A loop phenylalanine, flanked by a largely nonpolar stretch of strand, marked the site on the target, the molybdopterin synthase sulfur carrier subunit from Verrucomicrobiota. The binder was a nanobody. Every structure and binding outcome described here came from prediction, and none from measurement.

Target sequence: MQITILYFAQLAELAGKTEEQRHVDSSSVEQLYHSLKEDYTFPHSFDAIQVAINHELTPEGRPLQDGDTLTFLPPMTGG

Starting nanobody, the initial baseline: DVQLVESGGGLVQPGGSLRLSCAASESIFRDNFLAWYRQGPGEQRELVAVITDEGIEFYADSVKGRFTISRDNAKNMVYLLMSNLRPEDTAVYYCNRLNSEPWGQGTQVTVSS

Predicted structure:
């Protein structure tokens, strides 16, 4: 399936891009995040990341569908 | 100097509207993702809406189409416009940076006939 991935803040800096399209074989958001974390050296565990699909804040267990726009919102640093 | 001050809560009838405001210090507001959370009686605090530093909005399914988050960079304010309110929206509402501490005192929203 084809997924559009949006990166914000530190994740955009680490990925070197704000948007990416990926072909994935699994519908698991967590598996996709782990793959991206390895590729770009993201420092956050999946539990620390807020996920949104099609701009809707979603529980981490929702399966991805072809054409979904997936967003990872990292935790903010400071205070 | 991290400060968050929520306001605008109150008692409202089902179907009504409220606008919540959050005054944040410049250090909280600048270049941060801002969010509204709520905590109902006996419930865990839940994330309701997020607005990125670039103005992109995200909403929980339970409030999508009814709530609107916005920010005013000139005034260091974030807002939550709530419409078509339901009894299940009754909660203390908090603003903060996404996934951050400390918390303000919040503002109580009560939806009851």

Numbering is sequential along each chain and follows no antibody scheme. At the start, the nanobody's CDR2 met target Phe8 and the neighboring strands, while CDR1 and CDR3 converged on target Leu73 and Met76.

N32S in CDR1 and E57P in CDR2 together had a neutral predicted effect, and the baseline was kept. Binder Asn32 had rested on target Met76, which the shorter serine only grazed, and Pro57 lost the glutamate's marginal contact with target His55. Neither contact seemed essential.

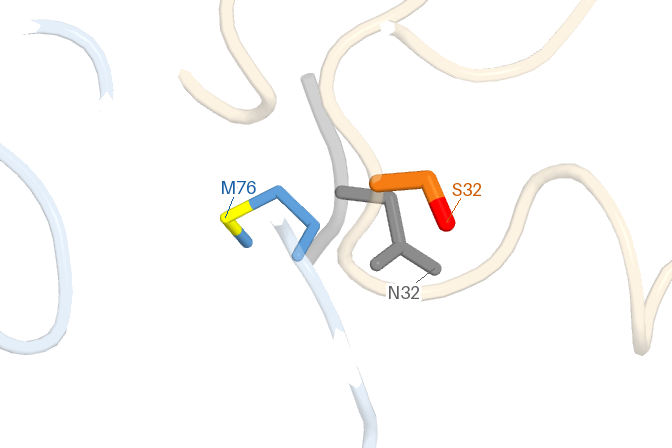
N32S beside target Met76, with the old side chain gray, the new one orange and target residues blue. These views use one predicted model apiece and draw its polar contacts as dashes; only those that persist from model to model count as bonds in the text.

For F33P in CDR1 with E57V, the predicted effect was negative. Binder Phe33 had spanned target Phe8, Ala9, Leu73 and Met76, whereas proline made no lasting contact. Val57 skimmed target His55 as before, so the vacated nonpolar patch was the likelier cause.

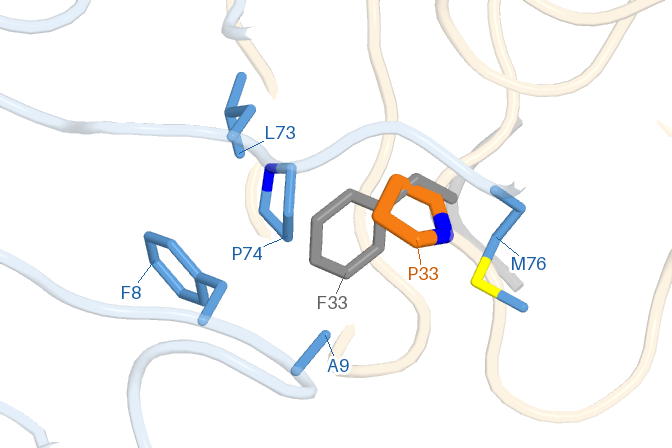
F33P with target Phe8, Ala9, Leu73 and Met76.

D31L in CDR1, combined with E57Y and F58I in CDR2, had a strongly negative predicted effect. No reliable binding arrangement emerged. Binder Asp31 and Glu57 had been peripheral, but Phe58 had lain against target Phe8, Ala52, His55, Leu57, Thr71 and Leu73. Branched isoleucine probably could not cover the same surface as the flat ring.

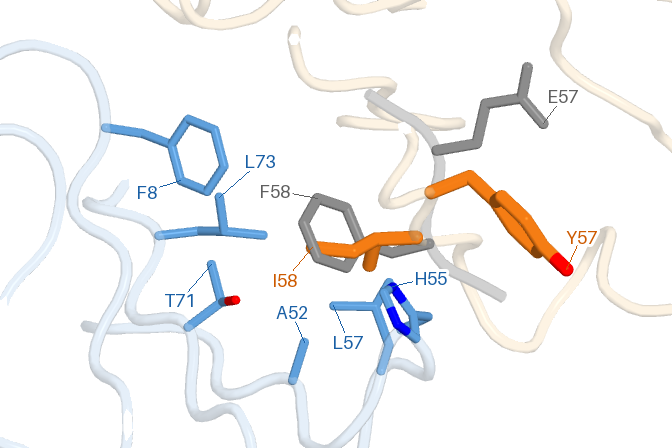
F58I and E57Y with target Phe8, Ala52, His55, Leu57, Thr71 and Leu73.

F33L with the CDR2 replacement I56V had a positive predicted effect, and this variant became the baseline. Binder Leu33 kept target Leu73 and Met76 while releasing Phe8 and Ala9, and Val56 stayed on target Phe8. In CDR3, Leu98 gained a main-chain hydrogen bond with target Met76. The smaller side chains may have let the loops settle closer, though neither was tested alone.

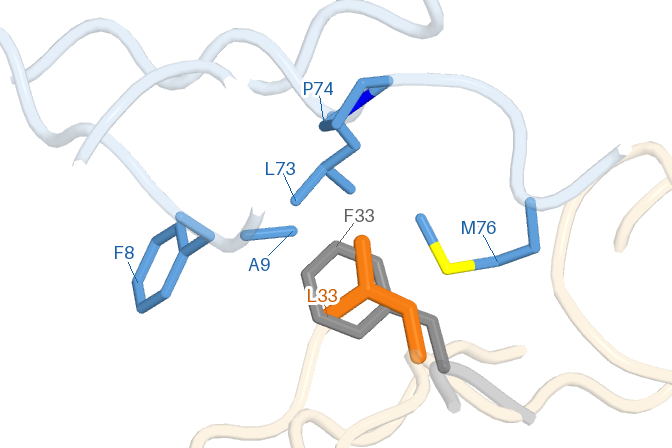
F33L with target Phe8, Ala9, Leu73 and Met76.

The predicted effect of L33A, F58L and the CDR3 replacement N99L was strongly negative. The model could no longer place the binder with confidence. Binder Asn99 had rested on target Pro75, while the other two replacements shrank side chains that shared target Leu73, plausibly leaving the nonpolar center underfilled.

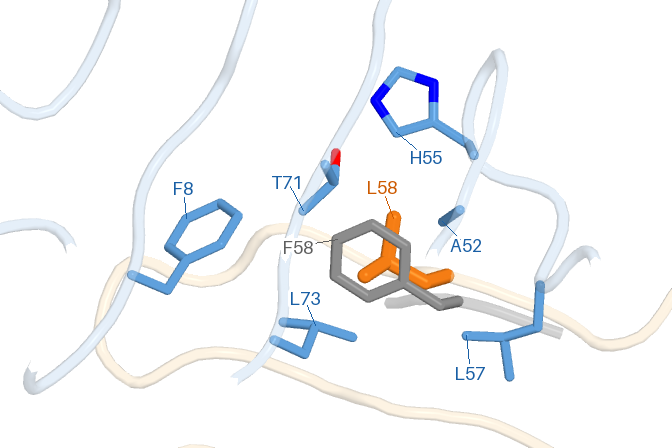
F58L with target Phe8, Ala52, His55, Leu57, Thr71 and Leu73.

Pairing T52V with F58Y, both in CDR2, gave a large negative predicted effect. The complex became uncertain despite the conservative chemistry. Valine removed the hydroxyl of binder Thr52, which had lain against target Phe8, and tyrosine added one to the closely surrounded ring at 58, where it may have lacked room or a partner.

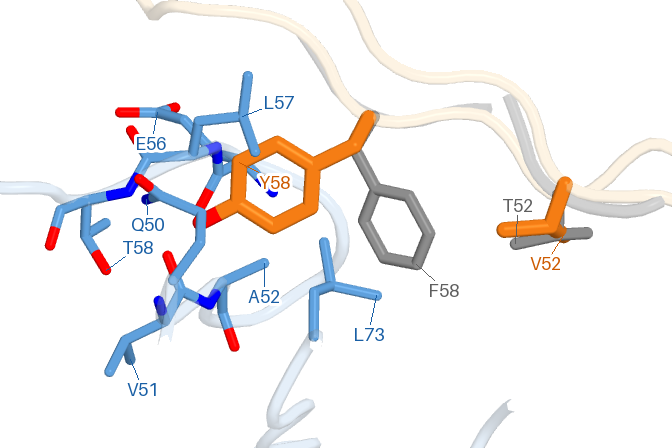
F58Y and T52V, laid onto the earlier design's pose, with target Ala52, Leu57 and Leu73.

With V50E in CDR2 and L98S in CDR3, the predicted effect was sharply negative. Binder Val50 had contacted target Leu57 and Leu73, and Leu98 had also covered that Leu73. A carboxylate and a small hydroxyl would be poor partners for these leucines, which could explain why no credible complex was obtained.

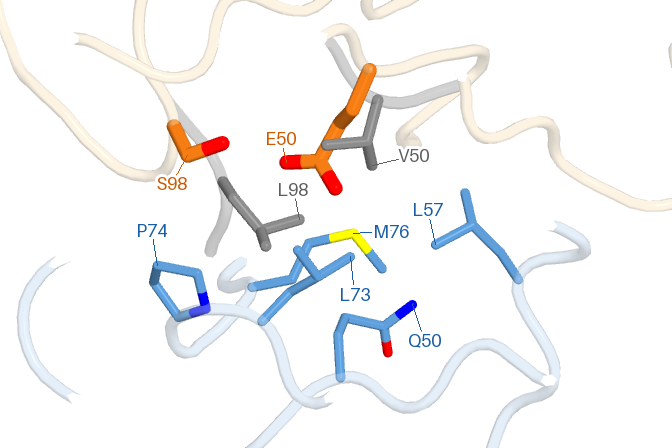
L98S and V50E with target Gln50, Leu57, Leu73 and Met76.

E54I in CDR2, with R97T and N99W in CDR3, was about neutral in predicted effect and was not retained. Binder Ile54 pressed on target Phe8, which glutamate had only brushed, and Thr97 kept arginine's contact with target Met76. However, Trp99 held target Pro75 more loosely than asparagine had, and the hydrogen bond from Leu98 disappeared. Gains and losses may have canceled.

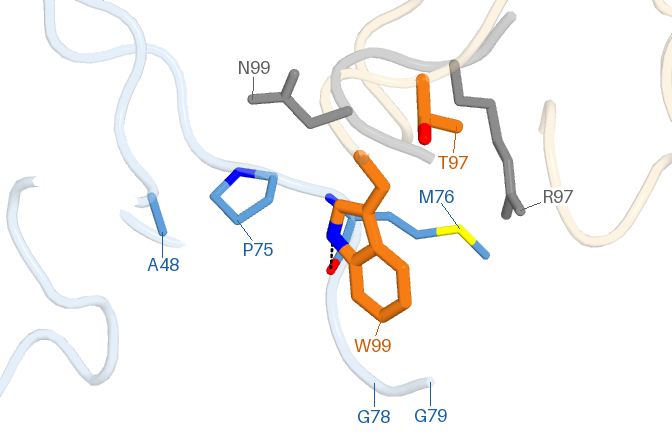
N99W and R97T with target Pro75 and Met76.

A strongly negative predicted effect followed L33R and T52K. The binder had no well-defined position. Long cationic side chains had replaced Leu33, on target Leu73 and Met76, and Thr52, on target Phe8. These residues offered no countercharge to repay the cost of burial.

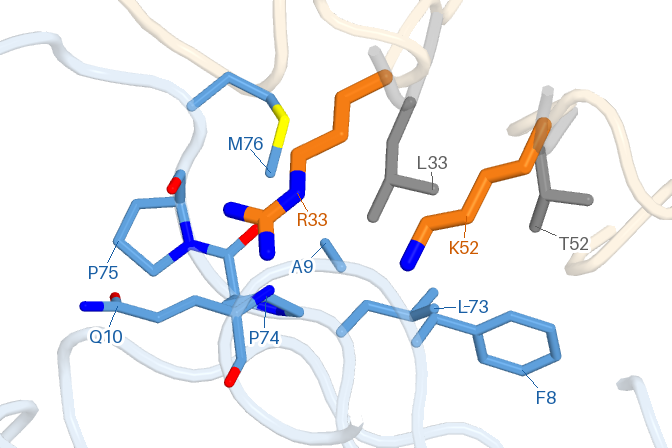
L33R and T52K, laid onto the earlier design's pose, with target Phe8, Leu73 and Met76.

T52R together with N99G had a markedly negative predicted effect, leaving the docking unresolved. Arginine brought bulk and charge next to target Phe8, while glycine removed the side chain that had met target Pro75. Three different replacements of binder Thr52 had now accompanied this outcome, suggesting a narrow tolerance, although none was isolated.

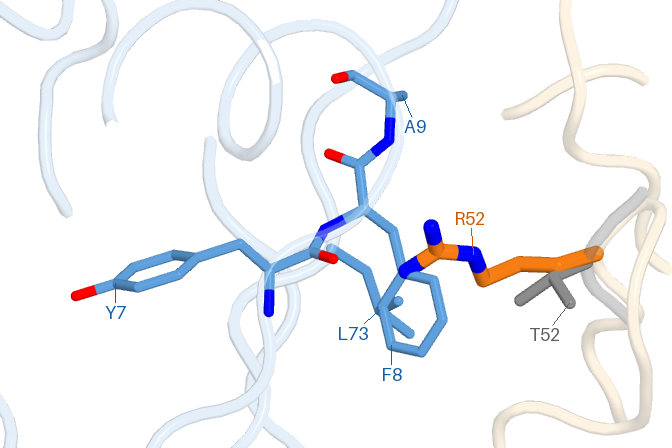
T52R, laid onto the earlier design's pose, with target Tyr7, Phe8, Ala9 and Leu73.

For L33N, E54M and V56H, the predicted effect was heavily negative. Binder Met54 still grazed target Phe8 and His56 still lay against it. Asn33, however, traded leucine's packing on target Leu73 and Met76 for glancing contacts with Phe8, Ala9, Leu73 and Pro74, and binder Val50 lost target Leu73. The polar amide appeared ill suited to this patch.

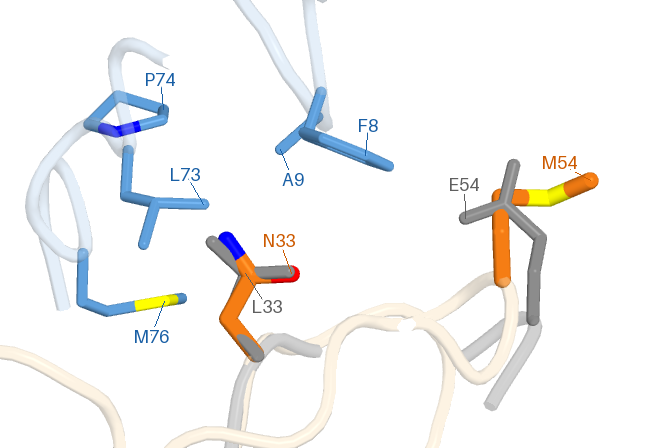
L33N and E54M with target Phe8, Ala9, Leu73, Pro74 and Met76.

R97P and N99S produced a positive predicted effect and were carried into the baseline. Binder Pro97 kept the packing on target Met76 and formed a main-chain hydrogen bond with it, while that of Leu98 was lost. Ser99 only brushed target Pro75 and Met76, but binder Leu33 gained target Pro74 and binder Asp53 gained target Ala9. Proline, which can only accept such a bond, may have fixed CDR3 in a suitable shape.

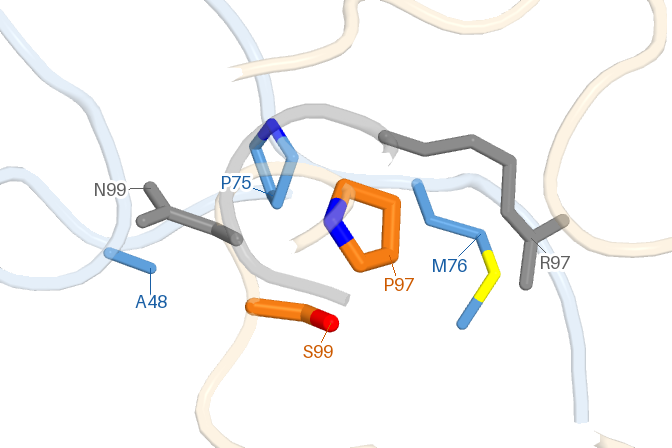
N99S and R97P with target Pro75 and Met76.

The combination of L33P and S99I had a negative predicted effect. Binder Ile99 made firmer contact with target Met76, and Leu98 reached target Gln50, but Pro33 gave up target Leu73 and Pro74 for Ala9 alone. As with F33P, proline seemed unable to reach the middle of the patch.

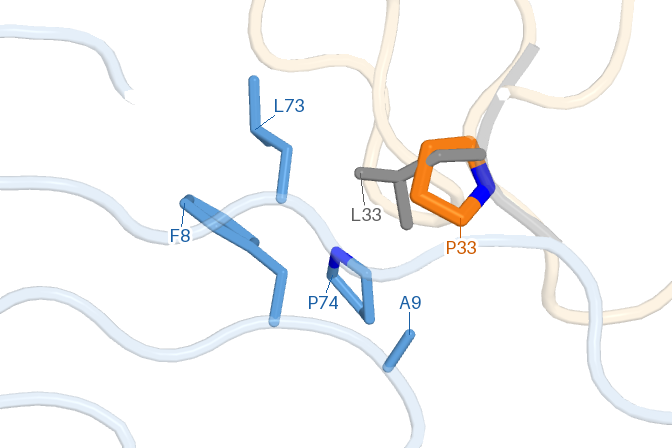
L33P with target Phe8, Ala9, Leu73 and Pro74.

When L98M was combined with S99W, the predicted effect was negative. Binder Met98 left target Leu73 for Gln50 and Pro75, and Trp99 lost even serine's light contacts. Uncovering target Leu73 was a plausible cause, and the large indole offered no compensation.

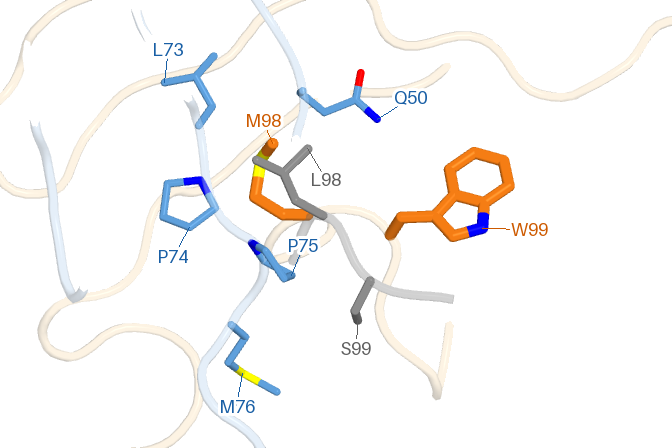
L98M and S99W with target Gln50, Leu73, Pro75 and Met76.

N32D, F58Y and S99K had a strongly negative predicted effect. No dependable complex was found. Two charges had been introduced at binder positions bordering target Met76, so the cause was ambiguous, but the result matched the earlier variant with tyrosine at 58.

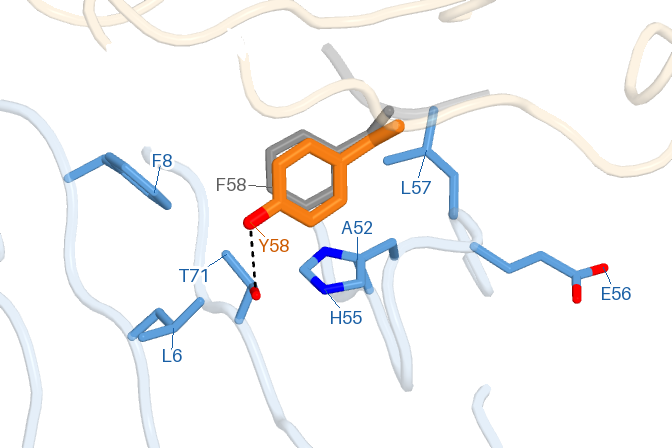
F58Y with target Phe8, Ala52, His55, Leu57 and Thr71.

The predicted effect of L34M in CDR1 with E54V and E57T was positive, and all three joined the baseline. Binder position 34 remained away from the target, and Thr57 only skimmed target His55. Val54 rested on target Phe8, as glutamate had by this stage. Removing two carboxylates near a nonpolar site may have helped, but the contacts changed too little to explain the gain.

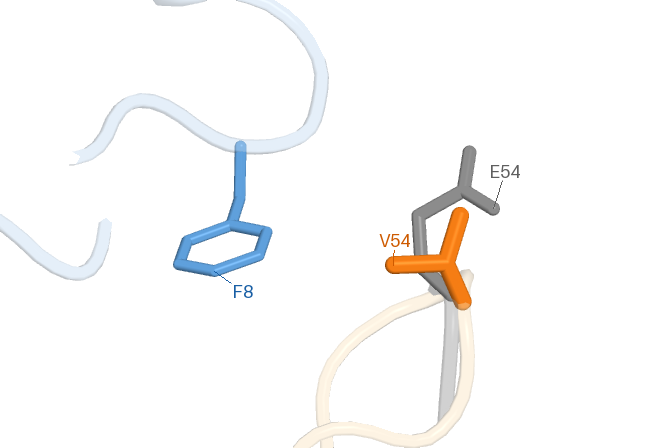
E54V beside target Phe8.

F58N with L98M had a large negative predicted effect, and the binder's placement became unreliable. A small amide replaced the ring that had spanned target Phe8, Leu57 and Leu73. Because Met98 had appeared in a less damaging variant, the loss of binder Phe58 was probably the greater problem.

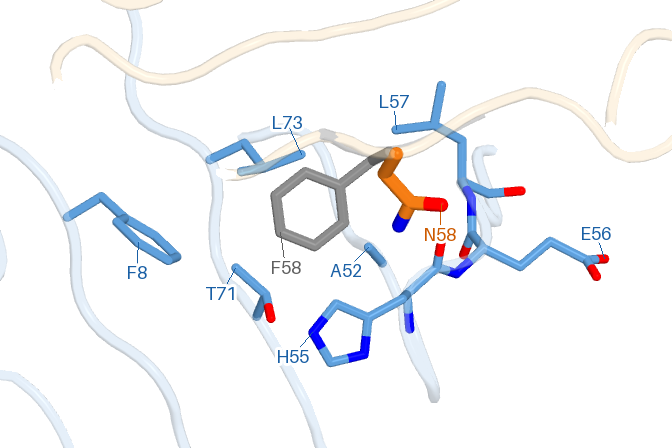
F58N, laid onto the earlier design's pose, with target Phe8, Ala52, His55, Leu57, Thr71 and Leu73.

The best design carried F33L, L34M, E54V, I56V, E57T, R97P and N99S. Its modelled interface was confident, and its predicted binding was far better than that of the start.

Final sequence: DVQLVESGGGLVQPGGSLRLSCAASESIFRDNLMAWYRQGPGEQRELVAVITDVGVTFYADSVKGRFTISRDNAKNMVYLLMSNLRPEDTAVYYCNPLSSEPWGQGTQVTVSS

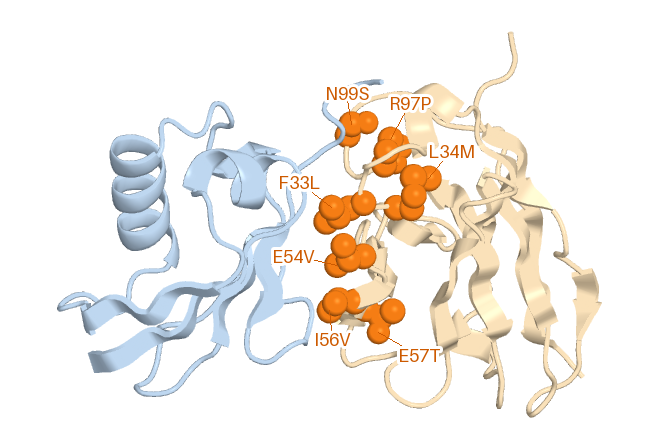
The final complex, with the target pale blue, the binder pale orange and side chains that differ from the start as orange spheres.

Overall, the predictions favored close nonpolar coverage of target Phe8, Leu57, Leu73 and Met76. Binder Phe58 appeared central, since every variant that replaced it lost a confident complex, although always alongside other replacements. Target Phe8 was best served by compact side chains: threonine at binder position 52 and valines at 54 and 56. Target Leu73 favored a surround of binder Leu33, Val50 and Leu98, while Pro97 met target Met76 through both packing and a backbone hydrogen bond.

Polar contacts completed the edges of the final model. Binder Tyr59 bonded to the backbone of target Leu57 and binder Asn32 to that of target Thr77, while framework Lys64 paired with target Glu56, despite the like charge of binder Asp61 nearby. The predictions argued against proline or polar side chains at binder position 33, charge at 50 or 52, even an added hydroxyl at 58, and any replacement that uncovered target Leu73.